Interviewer: The target is a DUF2281 domain-containing protein from Bacteroidota: MKGIIRYIKNDICAIELQNTFFVIFEDFLGISDVDDIVSGNLESLGETNIRNESKNMDLVGFLDDIYLNEDEAKEKLKS

The starting nanobody, numbered sequentially like the target, is: QVQLQESGGGLVQAGGSLRLSCAASGNSFSTMIMGWYRQAPGKEREFVAAILYDGRPIYADSVKGRFTISRDNAKNTVYLQMNSLKPEDTAVYYCASLRYKYWGQGTQVTVSS

Here is the predicted structure of the unmutated complex.
Amino acid sequence: MKGIIRYIKNDICAIELQNTFFVIFEDFLGISDVDDIVSGNLESLGETNIRNESKNMDLVGFLDDIYLNEDEAKEKLKS
Amino acid sequence: QVQLQESGGGLVQAGGSLRLSCAASGNSFSTMIMGWYRQAPGKEREFVAAILYDGRPIYADSVKGRFTISRDNAKNTVYLQMNSLKPEDTAVYYCASLRYKYWGQGTQVTVSS
């Protein structure tokens, strides 16, 4: 599945999925930017690898939360 | 708590090779994702390579095919083999524990033409 990074704080990305839900992904590499397109398994919590299509690079990180709306995702980034 | 110490930097001519080492203290090295970053004067620190605890590497495009990251869990050490070095590889190279955000103090690599 694909998503778009809408918000980043301290390398923690809020990613909007095609189904309009948001997920929280901590980018361990610290290389992602807002508006980057990502792909992979974005529905399984925990440590995972995804693809940053905009950067043509694999990412390693942690899916902290799934099935959020936009307001919930923004709140998660505040701390 | 993890302490990281880089070594193996130095001066090398373009086209040459260097091998950087990063020794980690502590008991949890085998569960860490380790990486190398570099910073040239006046530039932001940039990602070079990472290695997962299962040994799978990730490289920045600028170093693919020239640099190799590896790890030896028995020695609590991560390595960066740098081949075909270019002047633009000149930087301070930092070892990092990515998730825990521990950084070493850096080792200077200088590539002359």
């Amino acid at each position: 599945m694909k998503g778009i990074i809408r918000y980043i704080k301290n390398d923690i990305c809020a990613i909007e999925l095609q189904n309009t839900f948001f997920v929280i992904f901590e980018d361990f590499l610290g290389i992602s930017d807002v508006d980057d397109i990502v792909s992979g398994n974005l529905e399984s919590l925990g440590e995972t690898n995804i693809r940053n299509e905009s950067k043509n690079m694999d990412l390693v990180g942690f899916l902290d939360d799934i099935y959020l709306n936009e307001d919930e995702a923004k709140e998660k980034l505040k701390s | 708590q993890v302490q990281l110490q880089e070594s193996g930097g130095g001066l090398v001519q373009a086209g040459g090779s260097l091998r950087l080492s990063c020794a980690a203290s502590g008991n949890s090295f085998s569960t860490m994702i380790m990486g190398w970053y570099r910073q040239a004067p006046g530039k932001e620190r940039e990602f070079v390579a990472a290695i997962l605890y299962d040994g799978r590497p990730i490289y920045a495009d600028s170093v693919k095919g020239r640099f190799t990251i590896s790890r030896d869990n028995a020695k609590n050490t991560v390595y960066l083999q740098m081949n075909s070095l270019k002047p633009e590889d000149t930087a301070v190279y930092y070892c990092a524990s990515l998730r825990y955000k521990y950084w070493g103090q850096g080792t200077q690599v200088t590539v002359s033409s």

Designer: Every structure here, and every rise, fall or tie in binding, is computed rather than measured.

Interviewer: What happens to affinity when Tyr53Phe is introduced into the binder's CDR2?

Designer: Predicted affinity falls. Tyr53 rests against the target's Glu47, and with phenylalanine the complex has no reliable pose. Only a hydroxyl is removed, so a wholly nonpolar side chain may be a poor neighbour for that carboxylate.

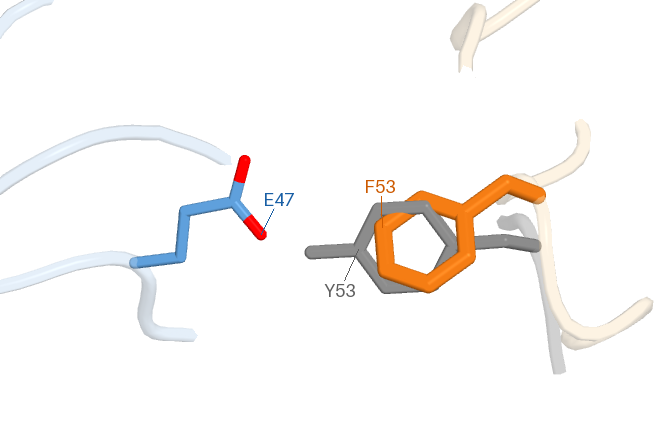
Tyr53Phe beside the target's Glu47, with the old side chain gray, the new one orange and target residues blue. The close-ups each come from a single predicted structure, whose polar contacts are dashed; the text goes by what most predictions agree on, which may be fewer bonds.

Interviewer: Were CDR2 to carry Ala50Val, how would the binder fare?

Designer: Likely worse than the reference, still the starting design. Ala50 only grazes the target's Leu29, and valine leaves the binding geometry uncertain. There may be no room for a branched side chain.

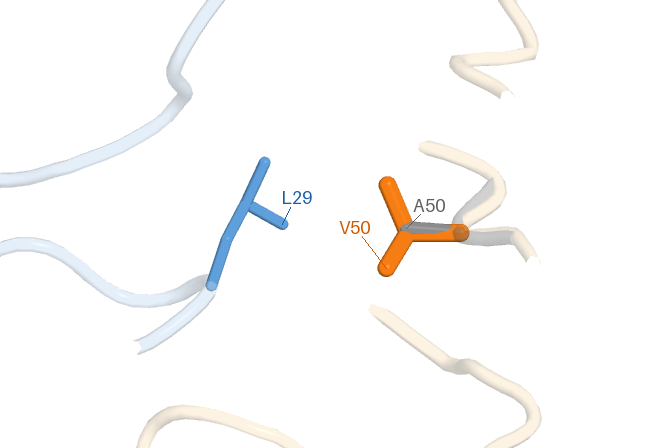
Ala50Val laid onto the earlier design's pose, with the target's Leu29.

Interviewer: Say we engineered Leu52Gln into CDR2. Gain, loss or no real change?

Designer: A large predicted gain, making this the new reference. Glutamine keeps leucine's packing against the target's Val60, and the binder's Ile58 picks up the target's Met57. A polar tip may suit this spot, though the contacts hardly explain so large an effect.

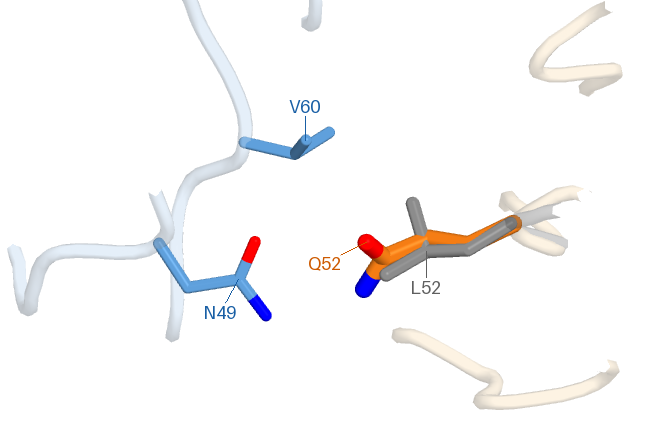
Leu52Gln with the target's Asn49 and Val60.

Interviewer: Might Arg56Lys, also in CDR2, bind more poorly?

Designer: No, modelled binding is similar, so arginine stays. Both side chains just brush the target's Asn49. Elsewhere, the binder's Asp61 gains a hydrogen bond to the target's Asn56, while the binder's Ile58 loses its Met57 contact.

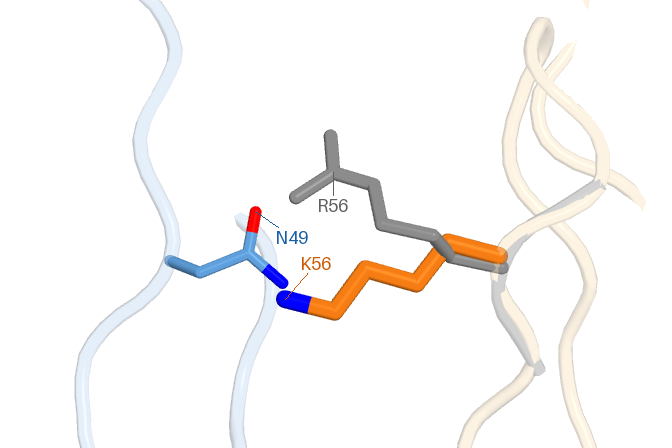
Arg56Lys near the target's Asn49.

Interviewer: Is the CDR2 mutant Ile58Ser predicted to bind more strongly?

Designer: No, far more weakly. Ile58 lies across the target's Leu29, Met57, Asp58 and Val60, and with serine no dependable pose emerges. A small polar side chain presumably cannot cover this mostly hydrophobic patch.

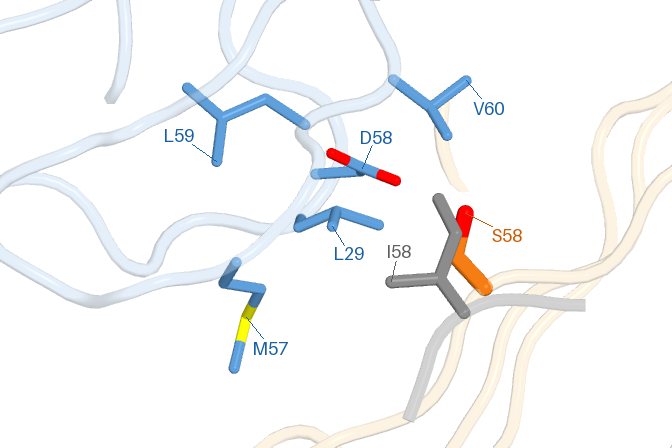
Ile58Ser with the target's Leu29, Met57, Asp58, Leu59 and Val60.

Interviewer: Does Ile58Met bind less well than the reference?

Designer: Yes, less well in the predictions. Methionine keeps the target's Asp58 and Val60 and reaches Leu59, but gives up Leu29 and Met57. The binder's Gln52 also comes away from Val60. Hydrophobicity alone seems insufficient, so isoleucine's branched shape probably matters.

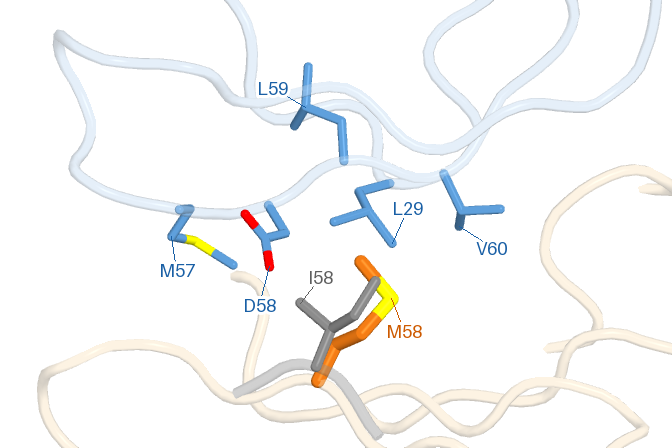
Ile58Met with the target's Leu29, Met57, Asp58, Leu59 and Val60.

Interviewer: What does Arg99Pro, in CDR3, do to affinity?

Designer: Computed affinity rises, and this mutant becomes the reference. Arginine packs against the target's Phe28 and Phe62 and forms a salt bridge with Glu47, whereas proline keeps only Phe28. The binder's Ile58 and Leu98 lose the target's Met57 and Phe28 respectively, while the binder's Asp61 gains packing and a hydrogen bond with the target's Asn56. Proline restricts the backbone, which may hold the loop in a favorable shape.

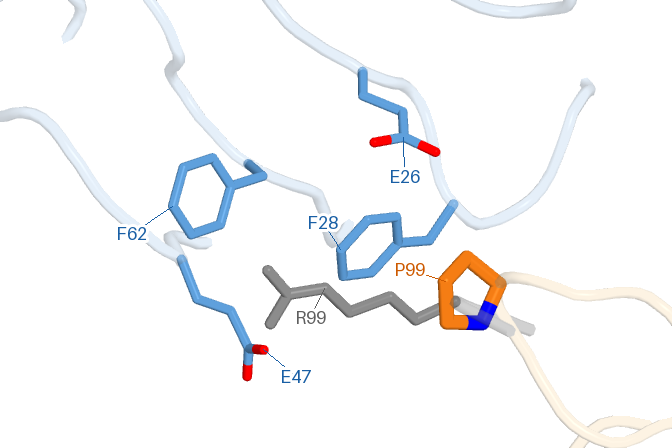
Arg99Pro with the target's Glu26, Phe28, Glu47 and Phe62.

Interviewer: How would a binder carrying Arg56Tyr compare with that reference?

Designer: Likely better, so we carry it forward. Arg56 hydrogen-bonds to the target's Asn49 in the proline-bearing design. Tyrosine bonds to the target's Asp58 instead, and the binder's Gln52 takes over Asn49. Satisfying both polar partners plausibly accounts for the improvement.

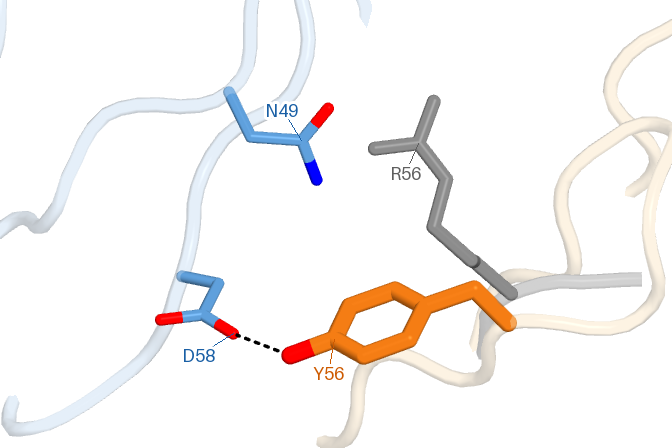
Arg56Tyr with the target's Asn49 and Asp58.

Interviewer: Suppose we put Pro99Glu into CDR3. Gain, loss or neither?

Designer: A large computed loss. Glutamate still touches the target's Phe28 but brings negative charge close to its Glu47. The binder's Lys101 switches its salt bridge from the target's Asp11 to Glu26, and the binder's Asp61 and Lys64 lose contacts with the target's Asn56. Repulsion may add to the cost of removing proline's constraint.

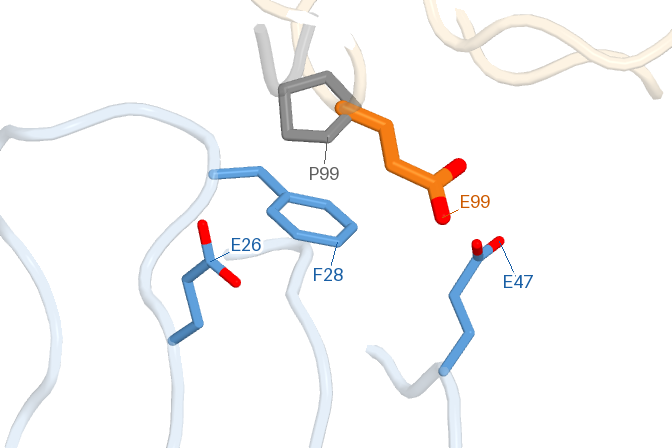
Pro99Glu with the target's Glu26, Phe28 and Glu47.

Interviewer: Might Tyr59Phe, in CDR2, be expected to weaken binding?

Designer: No, binding should be similar, and the reference stands. Either ring makes only marginal contact with the target's Met57, so the hydroxyl seems to contribute little.

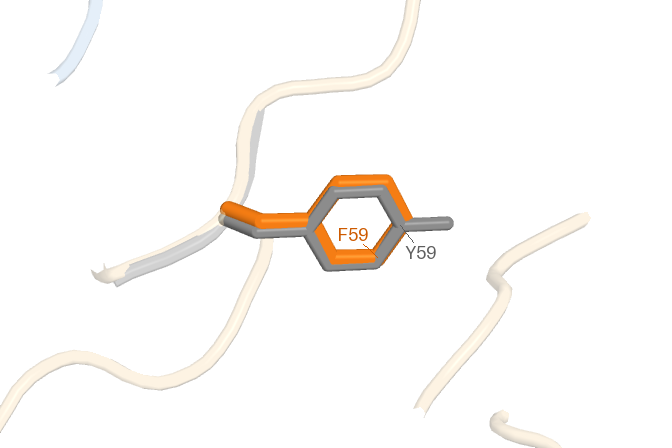
Tyr59Phe, with no target residue close enough to be drawn.

Interviewer: Is Leu98Trp, in CDR3, predicted to strengthen binding?

Designer: No, it appears to weaken it greatly. Leu98 sits lightly against the target's Phe28 and Leu29, and the tryptophan mutant cannot be placed with confidence. Light contact evidently need not mean space for a bulky indole.

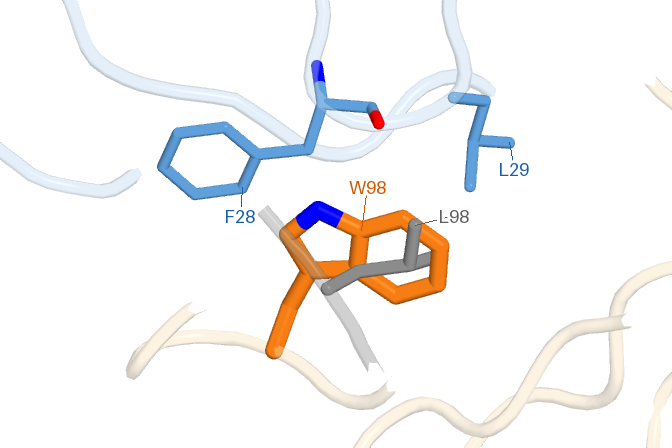
Leu98Trp with the target's Phe28 and Leu29.

Interviewer: Does the reversion Pro99Arg bind less well than the reference?

Designer: Yes, much less well, as modelled. Arginine regains the target's Phe62 and the Glu47 salt bridge, and the binder's Leu98 packs against the target's Phe28 and Leu29. But the binder's Asp61 loses its hold on the target's Asn56. Even a complementary charge fails to replace proline, which points toward loop shape.

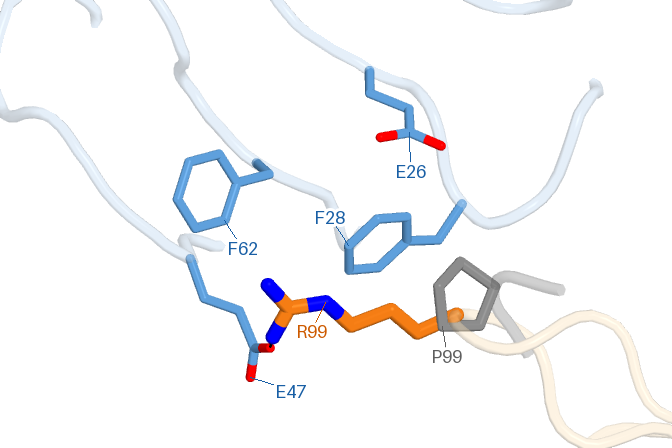
Pro99Arg with the target's Glu26, Phe28, Glu47 and Phe62.

Interviewer: What happens to affinity with Tyr59Lys in the binder?

Designer: Predicted affinity holds steady, and tyrosine stays. Lysine, like both aromatic residues, only skims the target's Met57. This position seems peripheral enough to accept quite different chemistry.

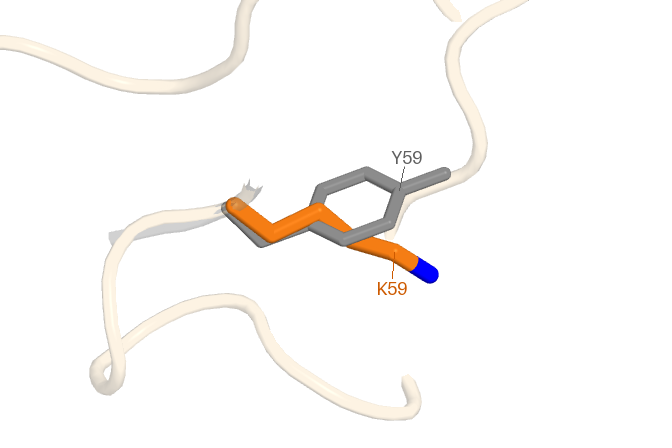
Tyr59Lys, with no target residue near enough to show.

Interviewer: Were the binder to carry Ile58Tyr, how would it fare?

Designer: Likely far worse than the reference. Tyrosine keeps the target's Asp58 and Val60, adds Leu59 and hydrogen-bonds to Asn49. However, it loses the target's Leu29, and the binder's Gln52 loses its own bond to Asn49. The ring seems to swap one hydrogen bond for another while sacrificing isoleucine's fit.

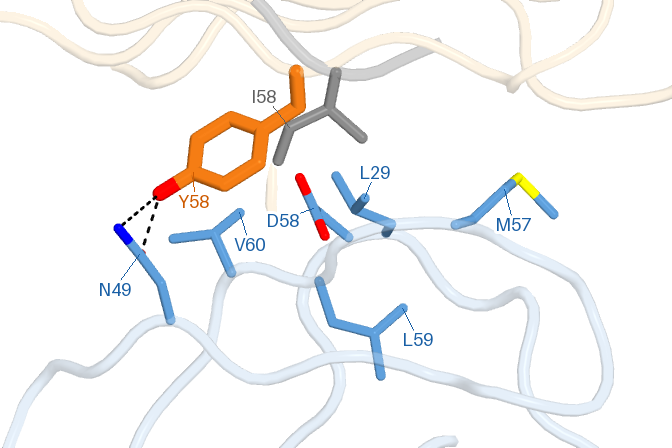
Ile58Tyr with the target's Leu29, Asn49, Met57, Asp58, Leu59 and Val60.

Interviewer: Say we introduced Pro99Met. Gain, loss or no real change?

Designer: A large predicted loss. Methionine retains the target's Phe28, and the binder's Leu98 packs against Phe28 and Leu29, but the binder's Lys101 loses its salt bridge to the target's Asp11. Acidic, basic and nonpolar replacements all fall short, supporting a role for proline's rigidity.

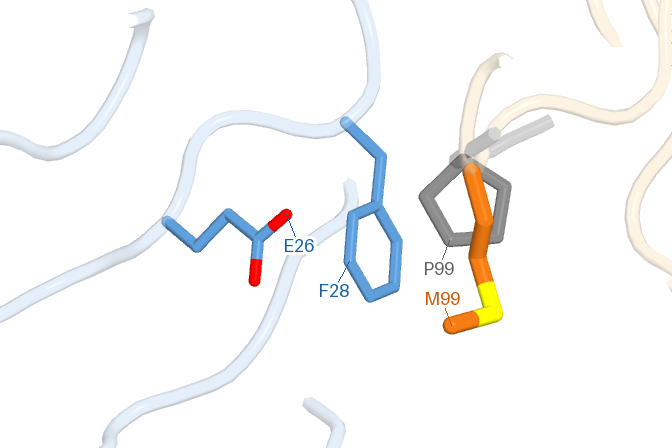
Pro99Met with the target's Glu26 and Phe28.

Interviewer: Might Ile58Val bind more poorly?

Designer: Yes, poorer binding is expected. One carbon shorter, valine keeps the target's Asp58 but no longer reaches Leu29 or Val60. The binder's Ile33 also loses Val60. The patch appears to need isoleucine's length as well as its branching.

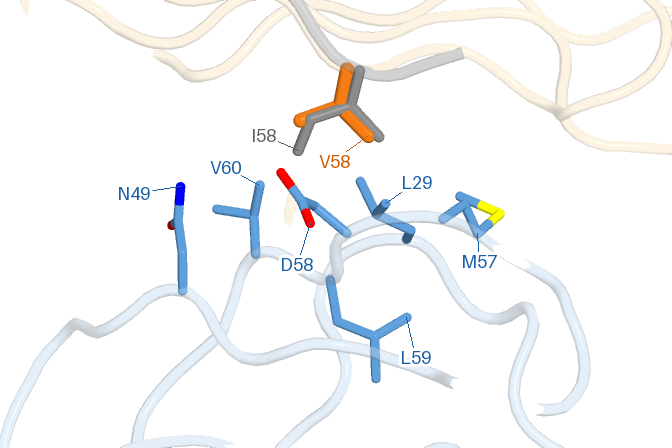
Ile58Val with the target's Leu29, Asn49, Met57, Asp58, Leu59 and Val60.

Interviewer: Is Tyr53Asp predicted to bind more strongly?

Designer: No, it appears comparable, so the reference is unchanged. Tyr53 now both packs against and hydrogen-bonds to the target's Glu47, and aspartate replaces those contacts with a nearby like charge. The contacts don't explain the tie. Given phenylalanine's result in the starting design, polarity may matter more than that particular bond.

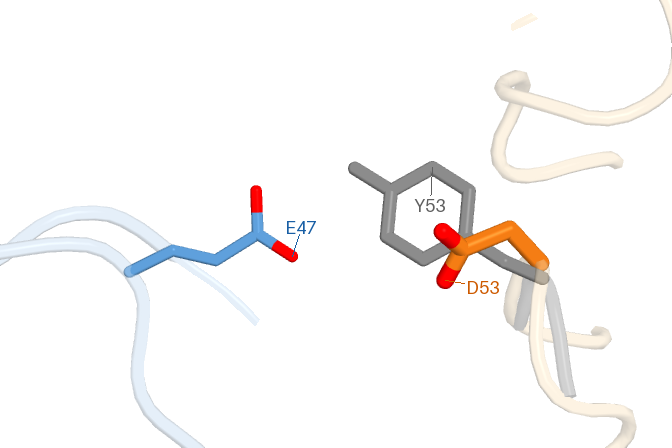
Tyr53Asp beside the target's Glu47.

Interviewer: Which design comes out best overall?

Designer: Leu52Gln/Arg56Tyr/Arg99Pro, which has a confidently modelled interface and is predicted to bind far better than the start: QVQLQESGGGLVQAGGSLRLSCAASGNSFSTMIMGWYRQAPGKEREFVAAIQYDGYPIYADSVKGRFTISRDNAKNTVYLQMNSLKPEDTAVYYCASLPYKYWGQGTQVTVSS

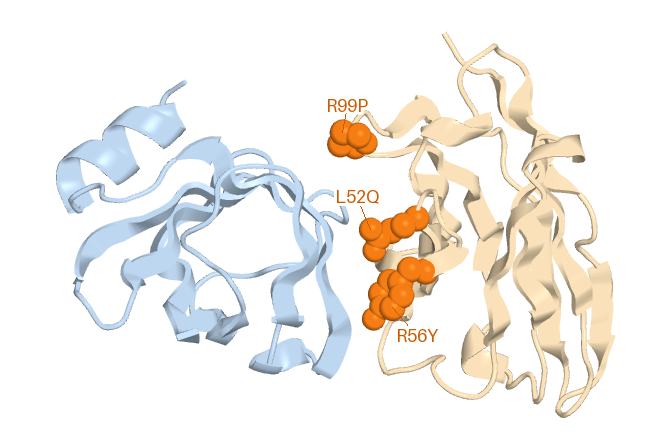
The final complex, with the target pale blue, the binder pale orange and the side chains that differ from the start as orange spheres.

Interviewer: What does this target want from a binder?

Designer: The predictions favor close-fitting hydrophobic cover for the target's Phe28, Leu29 and Val60. On the binder, that means isoleucine at 58 and proline at 99, supported by Ile33 and the framework's Phe47, which also meets the target's Ile31 and Met57. Around this, they favor neutral hydrogen-bonding side chains: Gln52 for the target's Asn49 and Tyr56 for its Asp58.

The binder's Tyr37 bonds to the backbone of the target's Leu29, its Asp61 and Lys64 engage the target's Asn56, and its Lys101 pairs with the target's Asp11. These, like Ile33 and Phe47, are never varied, so their importance is untested. Binder position 59 looks tolerant, and 53 accepts tyrosine or aspartate.

The predictions argue against phenylalanine at 53, extra bulk at 50 or 98, reshaping the side chain at 58, and giving up Pro99, even for a salt bridge.